Substitutions in an antibody Fv directed at a bacterial ribosome-associated protein

Target, a bacterial ribosome-associated protein: MEKIIELKDEFIRLDQALKRGDLVQSGGHAKLLIQEGQVLVNGEVEYRRGKKLLAGDRISLNGQELLIK

Starting Fv, numbered sequentially along each chain: VH: EVTLKESGPALVKPTQTLTLTCTFSGFSLSTPPNNVGWIRQPPGKALEWLANIYSNDAKAYNPSLKNRLTISKDTSKNQVVLTMTNMDPVDTATYYCARIVGRRFDVWGQGTMVTVSS VL: DIQMTQSPSSLSASVGDRVTITCLASEDIDNELAWYQQKPGKAPKLLIYAASSLQSGVPSRFSGSGSGTDYTLTISSLQPEDFATYYCQQGYSLPFTFGGGTKVEIK

Folding the sequences together gives this model.
């Protein structure tokens, strides 16, 4: 299931995008999953919860995807 | 008790492909906090990260070696396999596999020394 | 890539001394730093993770501190079994990188 996250500013943080896309229940949940290497950004494991996501970036967690627009 | 053990050839000739197997017990790669990585150490030198394989099937490679490394897993056998192509004498090192929890290597195998020589 | 610079590269100390080893990261790593001990012929052992969290089974004489780019491993009272080389490792971003090591010799 792919969800669209529309940017309101120049970027959104990875942990915020996961929350806005309802892929995690809280900031703490996002931090744990990112720390465990479960979150991919553009196909690569991303450990930085504050990674700045720009339009066109894709995020994957447990087979679910977000597209940033 | 968590253990890991590396196996593979002790001697490899230049240009050959190295295949190393990590056999582990006490955890499963099907369970999210447990991942496995490979690290090497040339004699008398610092540690160098090579690759990770994750419970979600993701893989990560050191960019300086990306075109030479392949990592795979067999969860049913508790094994991870690393291959490294086009070996060169500068690749002589002790090769370790280790369990990753979060961002750290909490349990290491004893290491296997690989010498690359004609 | 994040470069990790350790200092000193080696030191000699007496049993009972307080030993301090420094690790500098080339950019802010948000406390995602681990310390390892390696004795000759052995695999590294994890001592400290997340800059200051003590790994289970590690003696309390080992401690970690720091933030941002500057991190420190301290051994409060050096013991004979602490003869080893110590490495830091950042886990902030891939590729994971290690410091060059600090060899601790007992006088």
């Amino acid at each position: 299931m792919e969800k669209i996250i529309e940017l309101k500013d120049e970027f959104i943080r990875l942990d915020q995008a996961l929350k806005r896309g309802d892929l995690v229940q809280s900031g703490g949940h996002a931090k744990l999953l990112i720390q465990e290497g479960q979150v991919l950004v553009n196909g690569e494991v991303e450990y930085r919860r504050g990674k700045k996501l720009l339009a066109g970036d894709r995020i994957s967690l447990n087979g679910q995807e977000l597209l940033i627009k | 008790e968590v253990t890991l053990k590396e196996s593979g050839p002790a001697l490899v000739k230049p240009t050959q492909t190295l295949t190393l197997t990590c056999t582990f017990s006490g955890f499963s790669l099907s369970t999210p906090p447990n991942n496995v990585g490979w690290i090497r150490q040339p004699p008398g030198k610092a540690l160098e990260w090579l690759a990770n394989i994750y419970s979600n099937d993701a893989k990560a490679y050191n960019p300086s070696l990306k075109n030479r490394l392949t990592i795979s897993k067999d969860t049913s056998k508790n094994q991870v396999v690393l291959t490294m192509t086009n070996m060169d004498p500068v690749d002589t090192a002790t090769y370790y596999c280790a369990r990753i929890v979060g961002r750290r290597f909490d349990v290491w195998g004893q290491g296997t020394m690989v010498t690359v020589s004609s | 890539d994040i470069q990790m610079t350790q200092s000193p590269s080696s030191l000699s100390a007496s049993v009972g001394d307080r030993v301090t080893i420094t690790c500098l990261a080339s950019e802010d790593i948000d406390n995602e730093l681990a310390w390892y001990q390696q004795k000759p012929g052995k695999a590294p052992k994890l001592l400290i993770y997340a800059a200051s969290s003590l790994q289970s089974g590690v003696p309390s004489r080992f401690s970690g501190s720091g933030s941002g780019t500057d991190y420190t491993l301290t051994i409060s009272s050096l013991q004979p079994e602490d003869f080893a080389t110590y490495y830091c490792q950042q886990g902030y971003s891939l590729p994971f990188t290690f410091g060059g090591g600090t060899k601790v010799e007992i006088k």

All structures and effects described here are a model's predictions and have not been verified by experiment.

Round 1. Heavy-chain N52Y with light-chain Y92W is predicted to be very damaging relative to the starting design. Originally, heavy-chain Asn52 grazes target Tyr47, and light-chain Tyr92 lies against target Arg48. Both replacements are larger and may crowd the interface, but the variant cannot be placed reliably, so neither can be singled out.

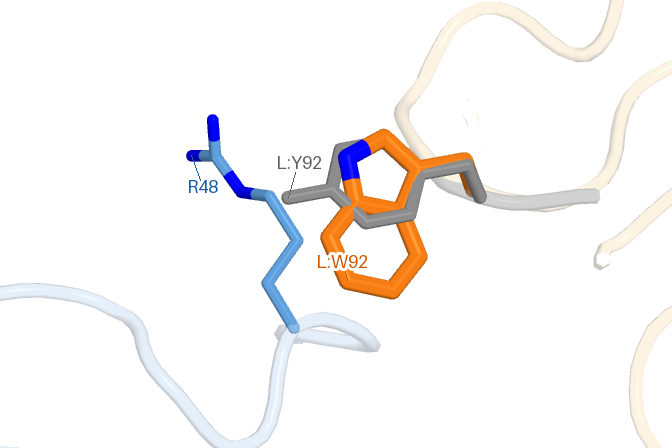
Light-chain Y92W near target Arg48, overlaid on the earlier pose, with the old side chain gray, the new one orange and the target blue. Dashes in these pictures mark polar contacts in a single prediction; some don't hold up in repeat predictions, and the text doesn't count them.

Round 2. Light-chain E32Q/S93Q is predicted to improve binding and becomes the running best. Where Ser93 rests against target Arg48, the longer Gln93 hydrogen-bonds to it. That bond may explain the gain, although the loss of charge at position 32, which has no steady contact before or after, could also contribute.

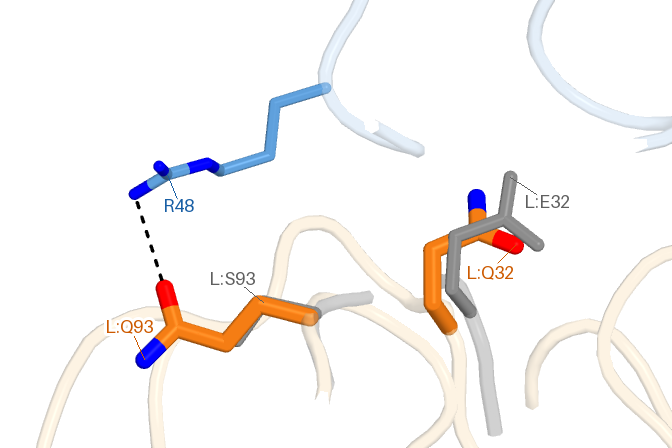
Light-chain E32Q/S93Q with target Arg48.

Round 3. With light-chain G91S/Y92D, predicted binding is much weaker. Position 91 still only brushes target Tyr47. Asp92 and light-chain Glu27 form salt bridges with target Arg48, but hydrogen bonds are lost from light-chain Gln93 to that arginine and from heavy-chain Asn56 to the target Gly37 backbone. Charge pairing apparently fails to compensate for these bonds and the aromatic ring.

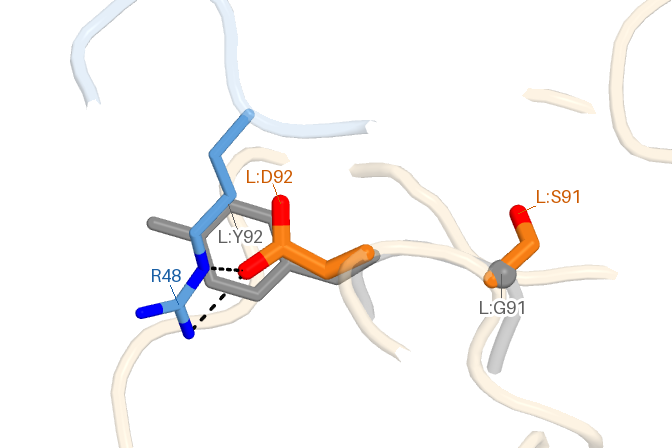
Light-chain G91S/Y92D with target Arg48.

Round 4. Heavy-chain P33G/Y54K has a strongly negative predicted effect. In the running best, Pro33 sits against target Glu36, while Tyr54 covers target Gly37, Val45 and Tyr47 and hydrogen-bonds to the last. The variant has no dependable pose, plausibly because glycine loosens the loop and lysine cannot reproduce the ring's broad contact.

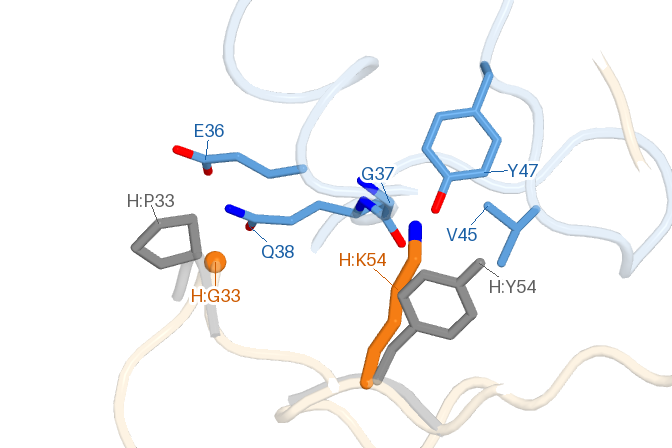
Heavy-chain P33G/Y54K overlaid on the earlier pose, with target Glu36, Gly37, Gln38, Val45 and Tyr47.

Round 5. Heavy-chain R103V with the light-chain reversion Q93S is predicted to be tolerated, leaving the running best unchanged. Val103 still touches target Tyr47 but lacks arginine's hydrogen bond to its backbone, and Ser93 gives up the bond to target Arg48. New contacts may offset these losses: heavy-chain Ala58 meets target Leu40, and light-chain Gln32 hydrogen-bonds to target Gln35.

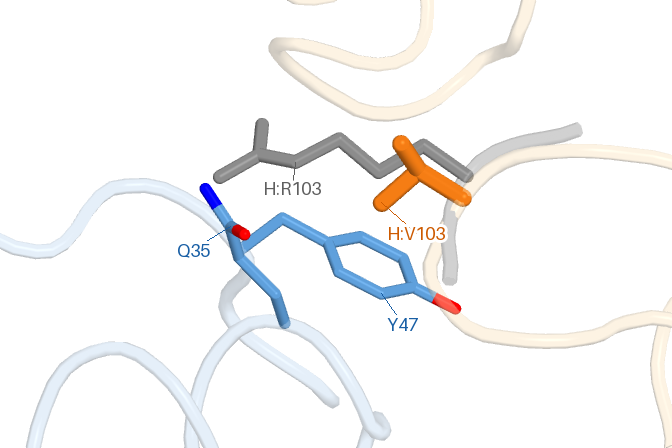
Heavy-chain R103V with target Gln35 and Tyr47.

Round 6. The heavy-chain P32S/R103P variant is expected to be a stronger binder and is carried forward. Ser32 keeps proline's contact with target Gln38, while Pro103 stays against target Tyr47 without the backbone hydrogen bond. The contacts do not explain the gain, though altered loop flexibility might.

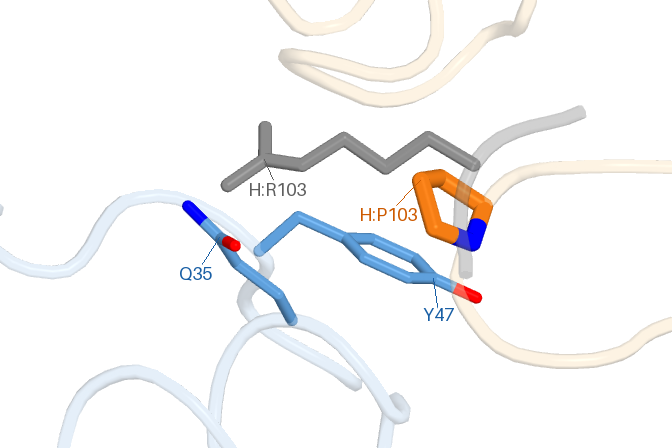
Heavy-chain R103P with target Gln35 and Tyr47.

Round 7. Heavy-chain V101R/G102M is predicted to impair binding severely. Val101 has no consistent target contact, and Gly102 only skims target Gln35, Glu36 and Tyr47. The larger side chains may disturb this loop, CDR-H3, but there is no reliable pose to show how.

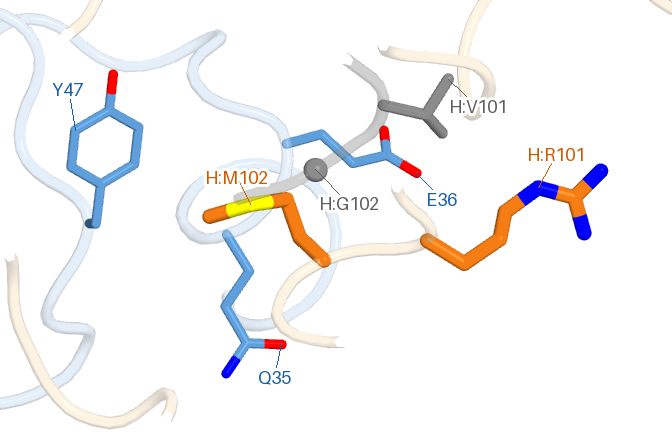
Heavy-chain V101R/G102M with target Gln35, Glu36 and Tyr47.

Round 8. For heavy-chain T31E/G102M, predicted binding is far weaker. Thr31 has no steady contact to lose, and the variant's placement is again uncertain. Suspicion falls on Met102, shared with the previous round, although it is never tested alone.

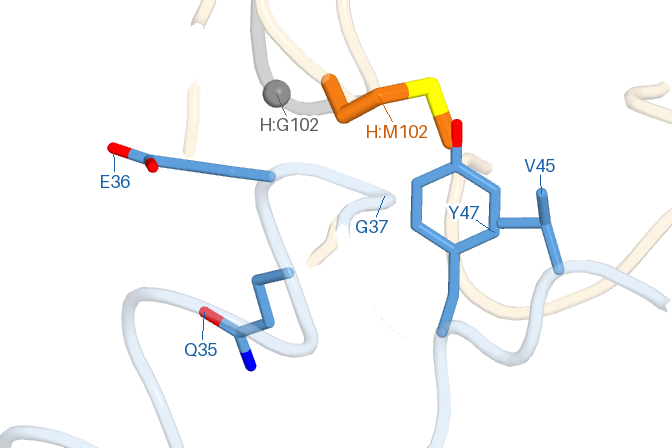
Heavy-chain G102M overlaid on the earlier pose, with target Gln35, Glu36, Gly37, Val45 and Tyr47.

Round 9. Heavy-chain G102R/R104Q is predicted to be advantageous and joins the running best. Arg102 lightly touches target Leu32, Gln35 and Glu36, position 104 remains without steady contact, and heavy-chain Pro103 now also meets target Gln35. Size alone therefore seems not to explain the methionine results. Moving the positive charge toward target Glu36 may help, though no salt bridge appears and neither substitution is isolated.

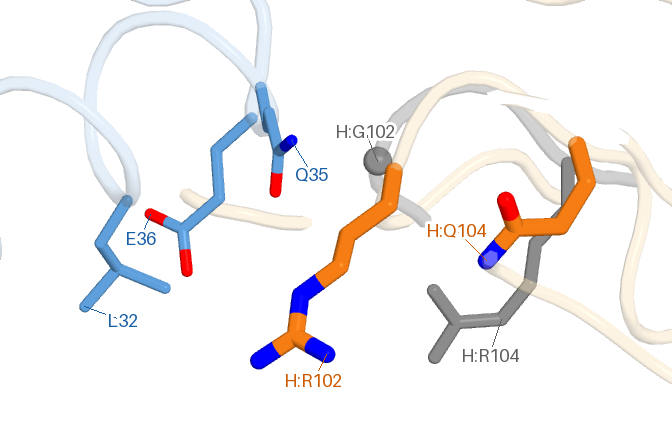
Heavy-chain G102R/R104Q with target Leu32, Gln35 and Glu36.

Round 10. The predicted effect of heavy-chain N35R/P103E is strongly negative. Beforehand, Asn35 hydrogen-bonds to the target Glu36 backbone, and Pro103 fits against target Gln35 and Tyr47. Longer, charged side chains probably suit these close contacts poorly, but the variant yields no trustworthy pose.

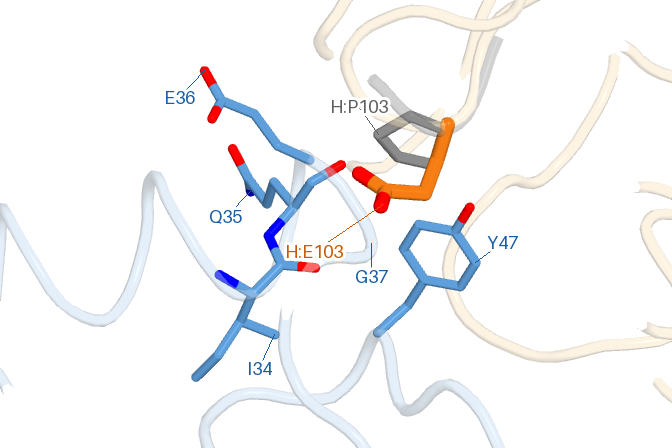
Heavy-chain P103E overlaid on the earlier pose, with target Ile34, Gln35, Glu36, Gly37 and Tyr47.

Round 11. Combining heavy-chain P103T with light-chain Q32R is expected to give a much weaker binder. Thr103 keeps contact with target Tyr47 but not with target Gln35. Arg32 lies against that glutamine and hydrogen-bonds to the Tyr47 backbone, whereas Gln32 bonds to the glutamine itself. A poorer hold on target Gln35 may account for the decline.

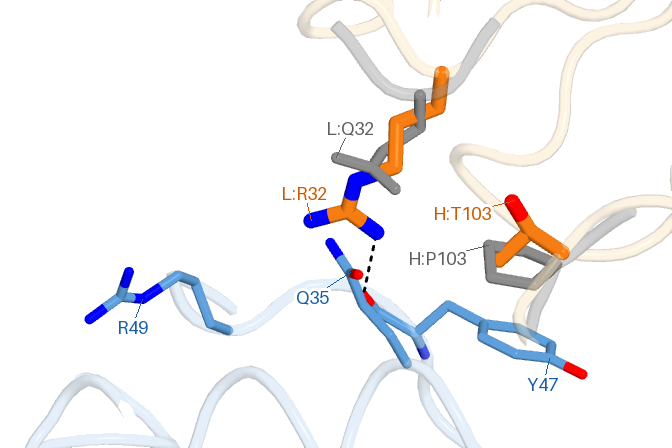
Heavy-chain P103T and light-chain Q32R with target Gln35, Tyr47 and Arg49.

Round 12. Heavy-chain P103L with light-chain Y92E is predicted to be highly damaging. Leu103 scarcely reaches target Gln35 and Tyr47, and heavy-chain Ala58 leaves target Leu40. Salt bridges form from Glu92 to target Arg48 and from heavy-chain Arg102 to target Glu36, among other new contacts. As in round 3, added charge pairs seem not to repay the contacts lost.

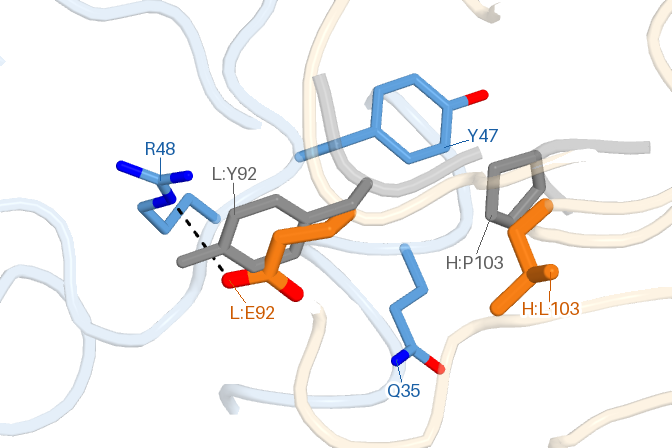
Heavy-chain P103L and light-chain Y92E with target Gln35, Tyr47 and Arg48.

Round 13. Heavy-chain I100L/R102L is predicted to impair binding greatly. Position 100 loses its faint contact with target Tyr47, and the Fv adopts a different pose. There, Leu102 nestles against target Leu32, Leu33 and Gln38, and its backbone hydrogen-bonds to target His29. A hydrophobic residue at 102 may favor this alternative fit at the expense of the original.

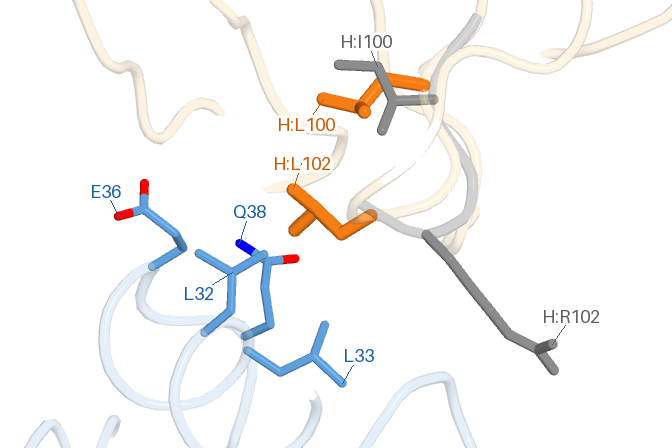
Heavy-chain I100L/R102L with target Leu32, Leu33, Glu36 and Gln38, the earlier binder overlaid on the variant's pose.

Round 14. With heavy-chain I100L/P103R, predicted binding is essentially unchanged, and the running best is retained. Leu100 grazes target Tyr47 as isoleucine does, which points to R102L as the likelier problem in round 13. Arg103 regains its hydrogen bond to the target Tyr47 backbone, but both it and light-chain Gln32 lose their hold on target Gln35. New hydrogen bonds from heavy-chain Ser32 and Ser55 to target Glu36 and Gln38, respectively, may balance this.

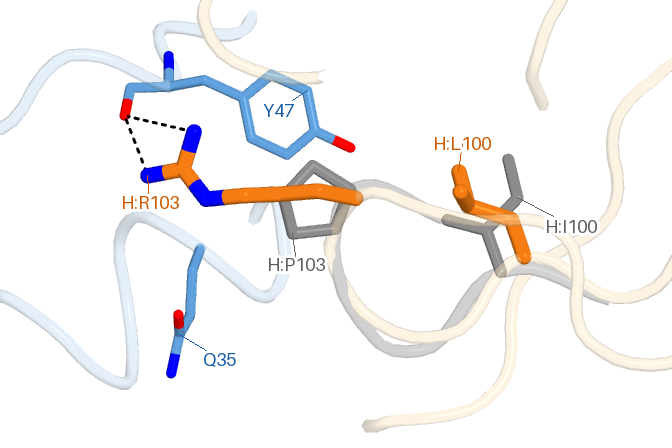
Heavy-chain I100L/P103R with target Gln35 and Tyr47.

Round 15. Heavy-chain P103S with light-chain L94D has a large negative predicted effect. Ser103 makes only glancing contact with target Gln35 and Tyr47, and heavy-chain Ala58 parts from target Leu40. Asp94 keeps leucine's contact with target Tyr47 and adds a hydrogen bond. This and other new bonds may not cover the looser packing and the cost of partly burying a charge.

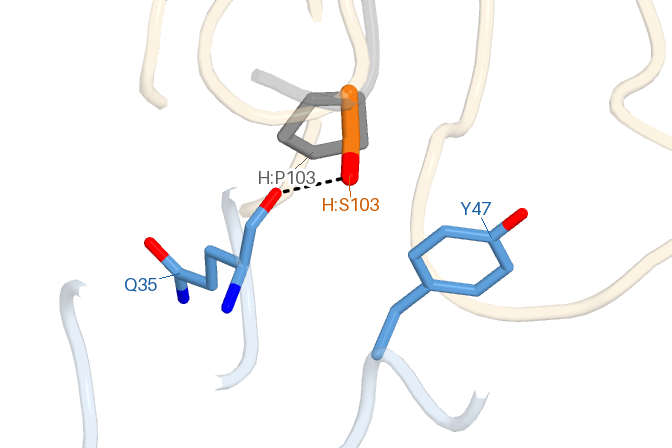
Heavy-chain P103S with target Gln35 and Tyr47.

The overall best design comes from round 9 and carries heavy-chain P32S/G102R/R103P/R104Q and light-chain E32Q/S93Q. Its interface is modelled with confidence, and its predicted binding is much stronger than that of the starting Fv.

Final Fv: VH: EVTLKESGPALVKPTQTLTLTCTFSGFSLSTSPNNVGWIRQPPGKALEWLANIYSNDAKAYNPSLKNRLTISKDTSKNQVVLTMTNMDPVDTATYYCARIVRPQFDVWGQGTMVTVSS VL: DIQMTQSPSSLSASVGDRVTITCLASEDIDNQLAWYQQKPGKAPKLLIYAASSLQSGVPSRFSGSGSGTDYTLTISSLQPEDFATYYCQQGYQLPFTFGGGTKVEIK

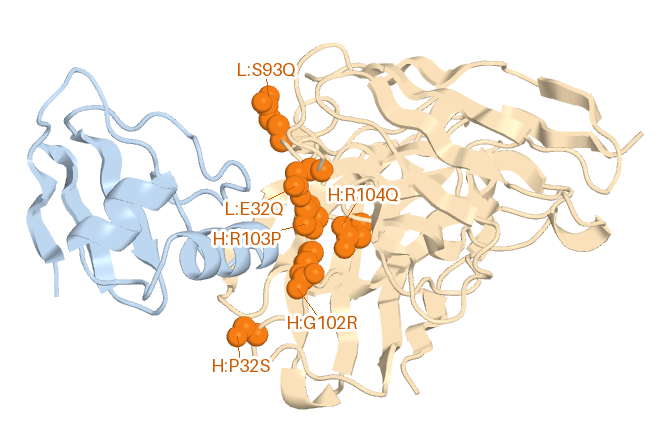
The final complex, with the target pale blue, the binder pale orange and the side chains that differ from the start as orange spheres.

The predictions favor a binder that surrounds target Tyr47 with aromatic and nonpolar side chains: heavy-chain Tyr54 and Pro103, and light-chain Leu94 and Phe96. Arginine or valine also appears acceptable at heavy-chain 103. Target Arg48 is best served by the ring of light-chain Tyr92 and the neutral amide of light-chain Gln93. Other amides supply hydrogen bonds, from heavy-chain Asn35 and Asn56 to the target Glu36 and Gly37 backbone and from light-chain Gln32 to target Gln35. The small heavy-chain residues Ser32, Pro33 and Ala58 complete the packing, and at heavy-chain 102 arginine is favored over methionine or leucine.

Because all substitutions come in pairs, individual preferences remain inferences. The predictions disfavor acidic residues at light-chain 92 and 94, extra bulk at heavy-chain 35 and 52, loss of the heavy-chain Tyr54 ring, and glutamate, threonine, leucine or serine at heavy-chain 103. More broadly, they favor preserving the close fit around target Gln35 and Tyr47 over adding salt bridges.